Side-chain replacements in a minibinder against TsaE

The target is TsaE, a tRNA threonylcarbamoyladenosine biosynthesis protein from Campylobacteraceae. The site spans helices and loops where hydrophobic side chains lie among charged ones.

Target sequence: MSKSCDILALSELKTLVDKLPKDGIVILRGDLSSGKTTLVKAIVKSHGISDIVTSPTFSIMHKYGEIYHYDIYNSGFDGLIKNGLFENLFEDGLHLVEWGDEKLEEMLKKYELPYYVVEIENLGDKRKYSVSNFNI

Starting minibinder, 78 residues: NLSADELRKLRIYREMHEIFKLLLGADNPLVKEFARAKTEKEKAKAINKIVREMRRKRIDTGSPEYQAFRRLLRRLVQ

Co-folded model of the target and the binder:
């Protein structure tokens, strides 16, 4: 596991996006309104996709080209399982999981699925982004 | 004496093995590794290796065989 940290204004978010993987699994963590969905918008834009991005809090998953966007705030990992979406994480593409929990991480490790965790803390004018890589 | 959950998983692994042979061939080393794996951890590792191999070989993910694998994986992780 490796970890890095950046403190960025919204206008500097491209710096973070350029460091993140272009495929695989990225878990996004942070309190409500910390900027998880804003980061998803930036990532989707960086892939040349102009779709309107909203968090799939109730539908659990939206797809934009090769990007799968999940939100498991309401039901956690169990919601992924019940909706047949855990096995979807094996598919090629970029999987962005808002509110990914420890149970999801345990299952990713069990199946040796590499993943990143981005933790976002709102500091007012800027946000702190802590990126952990679990590829080992 | 296997538990009901262990018997359920063994049946799923047997079905997966048949699908993996259809998609990759009975002589594929990763399919053989999956068949030899004894523990749940070993099976999980072998499944991931097979999925990576199916991607490398560009197996059609829309095919009935691949979709059958997805349904088995769904049943396994529940």
């Amino acid at each position: 596991m490796s970890k890095s940290c950046d403190i960025l204004a919204l206008s500097e978010l491209k710096t973070l996006v350029d460091k993140l993987p272009k495929d695989g699994i990225v878990i996004l963590r942070g309190d409500l309104s910390s900027g998880k969905t804003t980061l998803v918008k930036a990532i989707v834009k960086s892939h040349g996709i102009s779709d309107i991005v909203t968090s799939p809090t109730f539908s659990i998953m939206h797809k934009y080209g090769e990007i799968y966007h999940y939100d498991i705030y309401n039901s956690g990992f169990d919601g992924l399982i019940k909706n047949g979406l855990f096995e979807n994480l094996f598919e090629d593409g970029l999987h962005l999981v808002e509110w990914g929990d420890e149970k999801l991480e345990e299952m990713l490790k069990k199946y040796e699925l590499p993943y990143y965790v981005v933790e976002i803390e709102n500091l007012g004018d800027k946000r702190k982004y802590s990126v952990s890589n679990f590829n080992i | 004496n296997l538990s009901a959950d262990e018997l359920r998983k063994l049946r799923i692994y047997r079905e997966m093995h048949e699908i993996f042979k259809l998609l990759l061939g009975a002589d594929n080393p990763l399919v053989k590794e999956f068949a030899r794996a004894k523990t749940e951890k070993e099976k999980a590792k072998a499944i991931n290796k097979i999925v990576r191999e199916m991607r490398r070989k560009r197996i059609d993910t829309g095919s009935p065989e691949y979709q059958a694998f997805r349904r088995l994986l769904r049943r396994l992780v529940q």

The binder's third and fourth helices face target Ile81, Phe86, Phe90 and Tyr111, along with the target's acidic Glu87, Glu91, Asp92 and Glu112. All structures and binding effects here are computed predictions that only experiments could confirm. Each candidate makes replacements in the baseline, the best binder so far, and is ranked against it.

1. What does Ala44Leu/Arg55Lys/Gln78Tyr do to the starting design? The candidate ranks far lower. In the baseline, binder Ala44 rests against target Lys110 and Tyr111, binder Arg55 forms a salt bridge with target Asp92, and the binder's terminal Gln78 touches target Ile81. No reliable pose emerges, so the loss cannot be traced to one replacement.

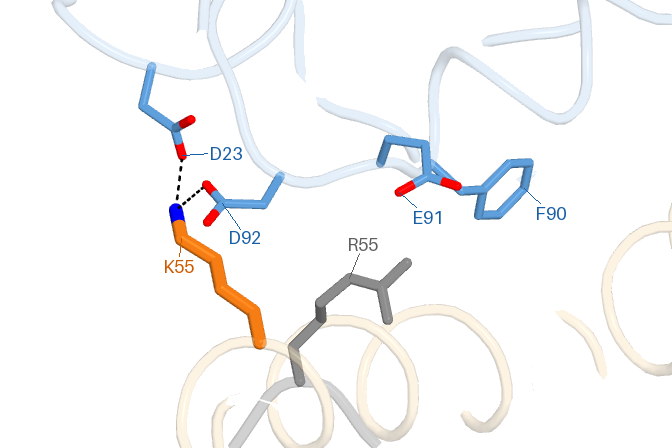
Arg55Lys near target Asp23, Phe90, Glu91 and Asp92, with the old side chain gray, the new one orange and target residues blue. Dashes in these pictures mark polar contacts in a single prediction; some don't hold up in repeat predictions, and the text doesn't count them.

2. How does Val51Leu/Arg55Ala, in helix 3, fare? It ranks far lower, and its placement is uncertain. Alanine cannot keep the salt bridge to target Asp92, and leucine may be too bulky where valine meets target Phe90.

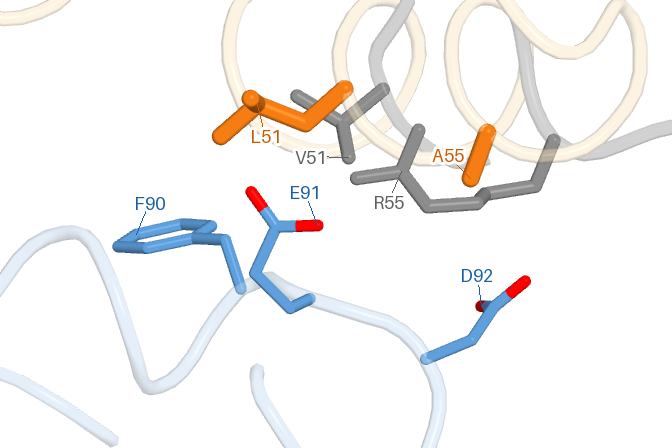
Arg55Ala and Val51Leu beside target Phe90, Glu91 and Asp92.

3. What comes of Arg55Asn/Val77Trp? A much lower rank. Binder Asn55 trades the salt bridge for hydrogen bonds to target Asp92 and the Phe90 backbone. On helix 4, tryptophan keeps valine's contacts with target Ile81, Phe86, Met107 and Tyr111 and adds Glu87 and Phe90. However, binder Glu40, Asn48 and Tyr66 lose packing, so the local gains may cost fit elsewhere.

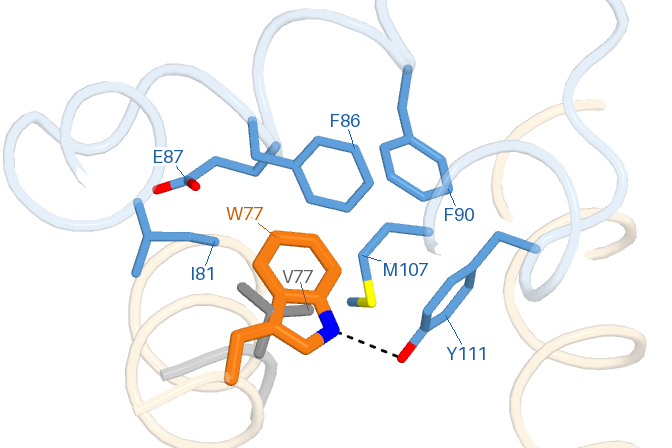
Val77Trp among target Ile81, Phe86, Glu87, Phe90, Met107 and Tyr111.

4. Where does Glu40Gln/Ala44Lys rank? Far lower, with no dependable pose. Neutral glutamine gives up binder Glu40's salt bridge to target Lys110, while the new lysine puts a positive charge near that same residue. Attraction may thus turn into repulsion.

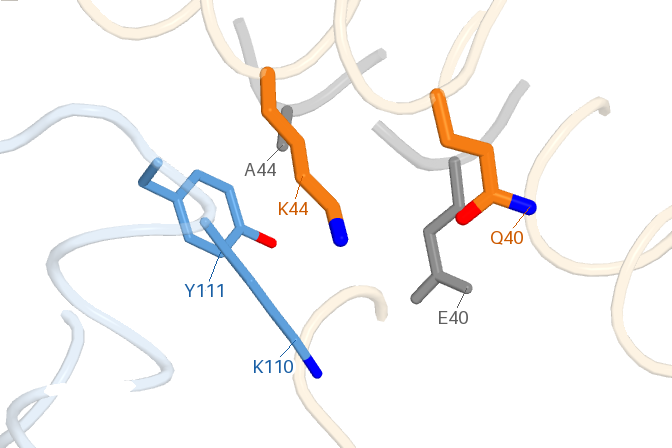
Ala44Lys and Glu40Gln beside target Lys110 and Tyr111.

5. What happens with Glu40Tyr/Arg55Tyr/Thr61Tyr? The candidate ranks lower and docks differently. The salt bridges from positions 40 and 55 are gone: binder Tyr40 meets target Ile136, and binder Tyr55 lies against target Glu87, Phe90 and Tyr111. Binder loop position 61 goes from grazing target Glu91 to contacting Tyr111. The aromatic packing apparently does not make up for the original arrangement.

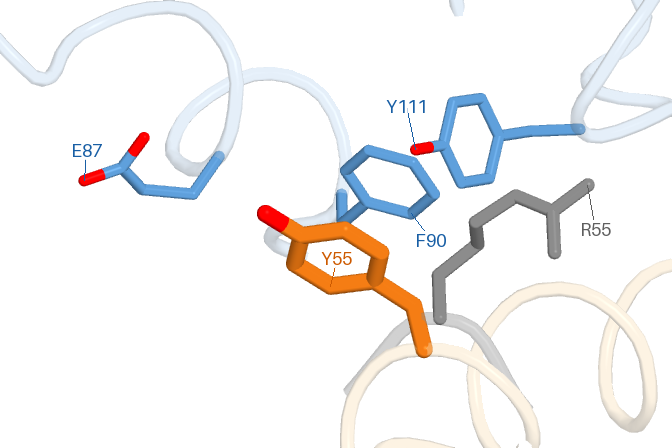
Arg55Tyr with target Glu87, Phe90 and Tyr111, the old binder overlaid on the new pose.

6. How does Arg58Lys/Arg74His compare? It ranks higher and becomes the baseline. Binder loop position 58 has no lasting target contact before or after. On helix 4, Arg74 touches target Gly84 and Glu87 and hydrogen-bonds to the Lys82 backbone, whereas histidine packs against and hydrogen-bonds to target Glu87. Binder Gln78 swaps packing on target Ile81 for a backbone hydrogen bond, and binder Arg70 loses its bond to target Asn88. The compact histidine plausibly helps, though its effect is not isolated.

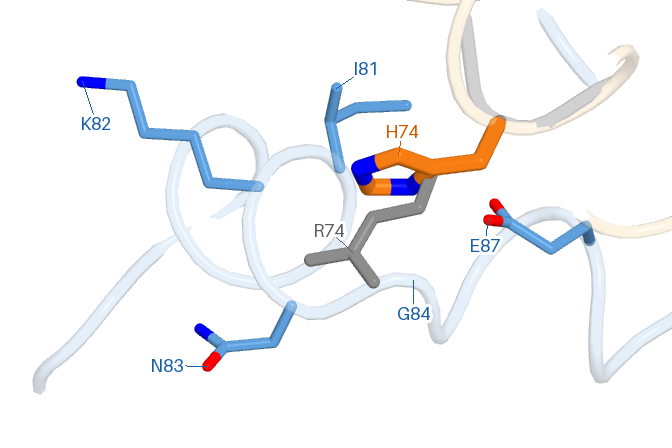
Arg74His near target Ile81, Lys82, Asn83, Gly84 and Glu87.

7. What is the effect of Asn48Arg/Gln78Tyr? This pair ranks far lower. Binder Asn48 hydrogen-bonds to the backbone of target Tyr111 and Glu112; arginine keeps only the first bond and reaches target Phe90 and Leu113. Binder Tyr78 leaves target Ile81 for Phe77, Asp78 and Lys103. The pose shifts and binder Glu40, Lys45 and Arg55 lose packing, suggesting that the larger side chains displace helix 3.

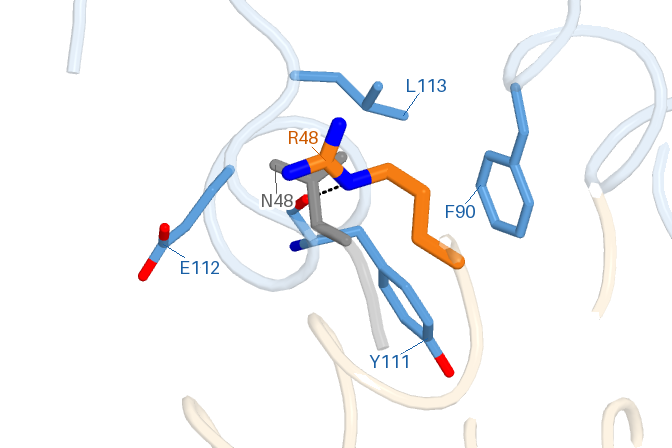
Asn48Arg among target Phe90, Tyr111, Glu112 and Leu113.

8. What about Ala44Gly/Lys45Glu? It ranks far lower and cannot be placed reliably. Glycine removes the methyl group touching target Lys110 and Tyr111 and tends to loosen helices. Glutamate probably repels target Glu112, which the lysine lies against.

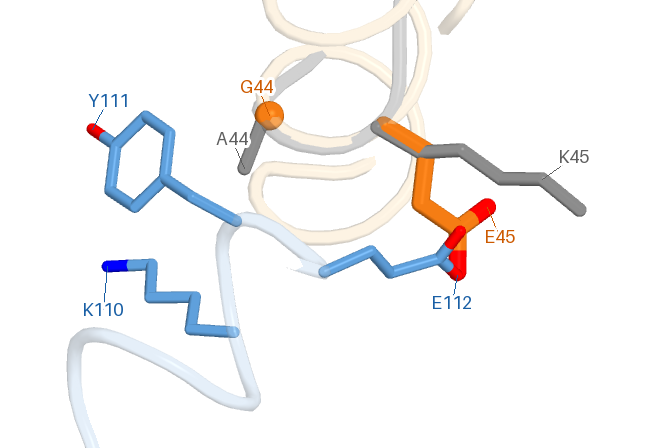
Ala44Gly and Lys45Glu with target Lys110, Tyr111 and Glu112, the candidate overlaid on the earlier pose.

9. How does Arg55Thr/Arg70Asp turn out? Its rank is far lower, and its pose is unresolved. The two arginines pair with target Asp92 and Glu91, respectively. Removing both and adding an acid likely spoils the charge match with this target loop.

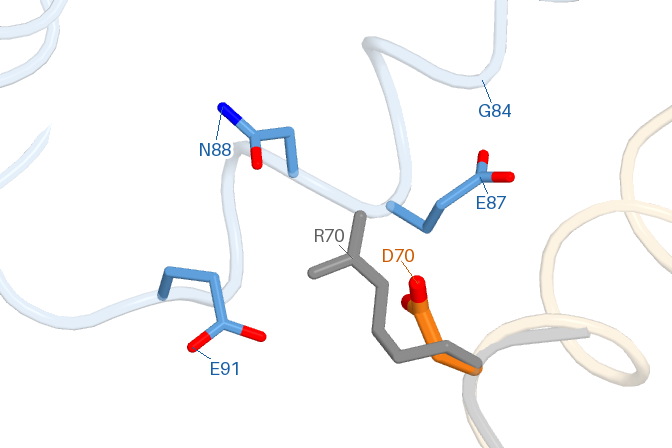
Arg70Asp with target Gly84, Glu87, Asn88 and Glu91, the candidate overlaid on the earlier pose.

10. Where does Lys45Arg/Asn48Gly/Val77Leu land? It ranks higher, and all three replacements carry forward. Binder Arg45 adds a salt bridge to the existing contact with target Glu112. Glycine gives up asparagine's hydrogen bonds and only brushes target Tyr111, while leucine keeps target Ile81, Phe86 and Tyr111 and exchanges Met107 for Glu87. Binder Ile47 now meets target Tyr111 and binder Arg52 pairs with target Glu112, although binder Glu40 loses its packing. Glycine may make room for its neighbors, but no single replacement can take the credit.

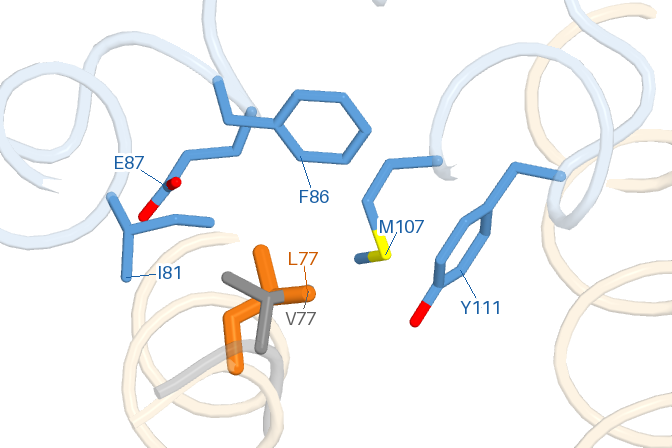
Val77Leu among target Ile81, Phe86, Glu87, Met107 and Tyr111.

11. What follows from Arg45Lys/His74Arg? Restoring these starting residues ranks lower. Lysine keeps the salt bridge to target Glu112, and arginine replaces histidine's hydrogen bond to target Glu87 with a salt bridge. These contacts do not explain the decline.

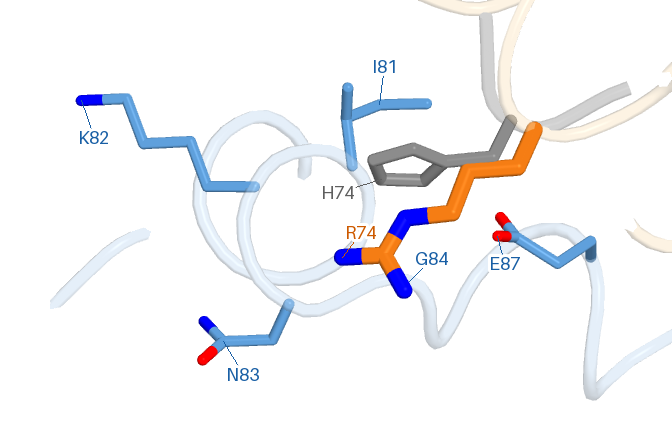
His74Arg near target Ile81, Lys82, Asn83, Gly84 and Glu87.

12. How does the design respond to Arg45Val/Arg55Glu? It ranks far lower, without a trustworthy pose. Valine cannot form a salt bridge with target Glu112. Binder Arg55 pairs with target Asp23 and Asp92 in this baseline, so glutamate there would probably be repelled.

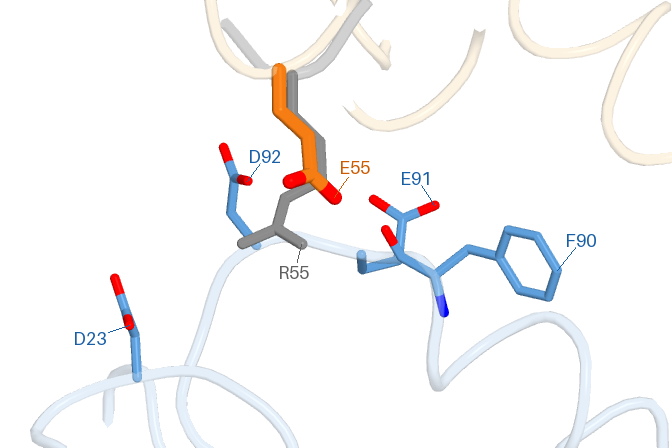
Arg55Glu beside target Asp23, Phe90, Glu91 and Asp92.

13. What does Val51Leu/Leu77Tyr bring? A far lower rank and no settled pose. Leucine may crowd target Phe90, and tyrosine's larger, polar-tipped ring may fit poorly among target Ile81, Phe86 and Tyr111. Either could be responsible.

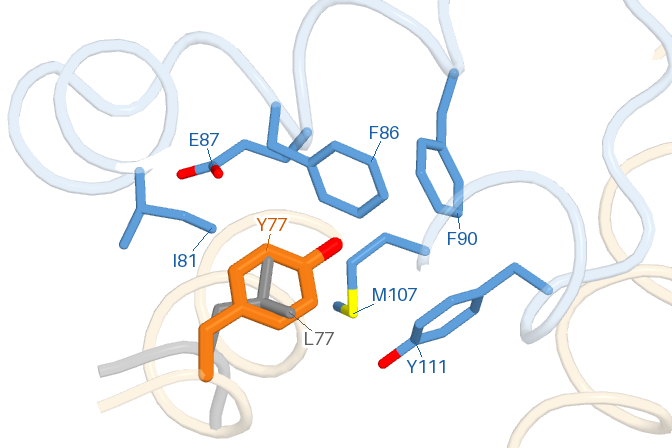
Leu77Tyr among target Ile81, Phe86, Glu87, Phe90, Met107 and Tyr111.

14. Does Ile47Leu/Arg55Val change the ranking? Yes, it ranks far lower. Leucine preserves the contact with target Tyr111, but valine lies against target Phe90 and Glu91 instead of pairing with Asp23 and Asp92. The pose shifts, breaking binder Arg52's bridge to target Glu112 and binder Tyr66's contacts with target Glu91. This suggests that Arg55 helps position the whole binder.

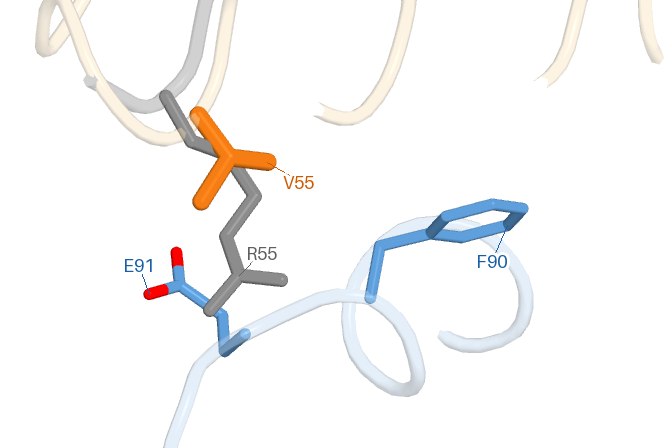
Arg55Val with target Phe90 and Glu91, the old binder overlaid on the new pose.

15. How does Leu73Glu/Leu77Phe, in helix 4, do? The candidate ranks far lower. In the baseline, binder Leu73 covers target Glu87 and Phe90, a turn away from binder Leu77. The new pose takes both positions to another surface, around target Thr57 and Phe58. A charge and a rigid ring probably suit the original hydrophobic patch less well than two leucines.

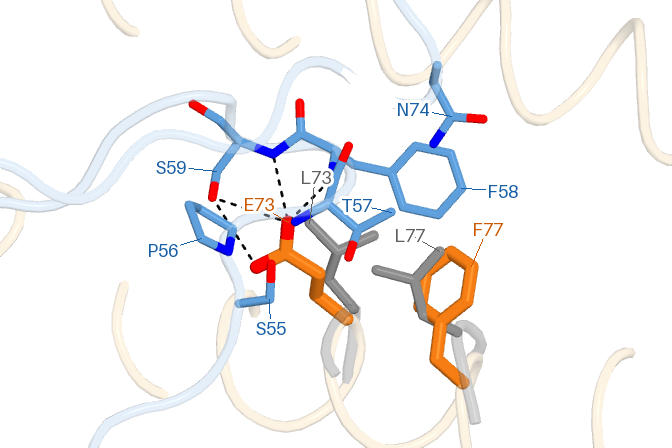
Leu73Glu and Leu77Phe with target Pro56, Thr57, Phe58 and Ser59, the old binder overlaid on the new pose.

16. What results from Lys49Arg/Val51Ala? Ranking higher, it becomes the baseline. Binder Lys49 hardly reaches target Glu112, whereas arginine forms a salt bridge with it as binder Arg45 loses its own. Alanine still touches target Phe90. Since both Val51Leu candidates rank far lower, a small side chain may fit best here, although position 51 never changes alone.

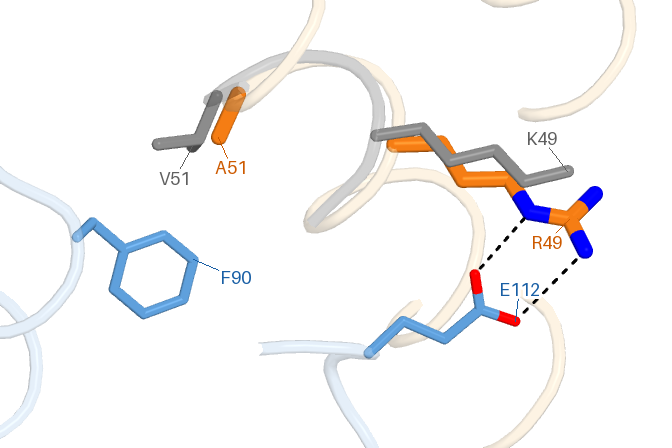
Val51Ala and Lys49Arg beside target Phe90 and Glu112.

Candidate 16 is the best overall. It carries Lys45Arg/Asn48Gly/Lys49Arg/Val51Ala/Arg58Lys/Arg74His/Val77Leu, ranks far higher than the start and has a confidently predicted interface.

Final sequence: NLSADELRKLRIYREMHEIFKLLLGADNPLVKEFARAKTEKEKARAIGRIAREMRRKKIDTGSPEYQAFRRLLHRLLQ

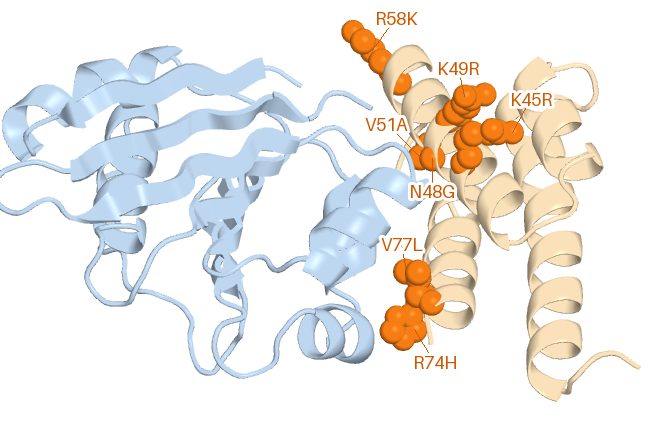
The final complex, with the target pale blue, the binder pale orange and side chains that differ from the start as orange spheres.

What does this target want from a binder? The predictions favor an aliphatic center, with binder Ile47, Leu73 and Leu77 covering target Ile81, Phe86, Phe90 and Tyr111, and small residues at binder positions 44, 48 and 51. Around it they favor positive charge: binder Arg55 for target Asp92, binder Arg70 for target Glu91, and binder Arg45, Arg49 and Arg52 around target Glu112. Binder Tyr66 and His74 add hydrogen bonds to target Glu91 and Glu87, respectively.

Because the replacements all come in groups, the lessons for single positions are inferences. On the binder, the predictions argue against replacing Arg55, adding bulk at 44, 48 or 51, putting an aromatic ring at 77, or placing acids at 45, 55, 70 or 73.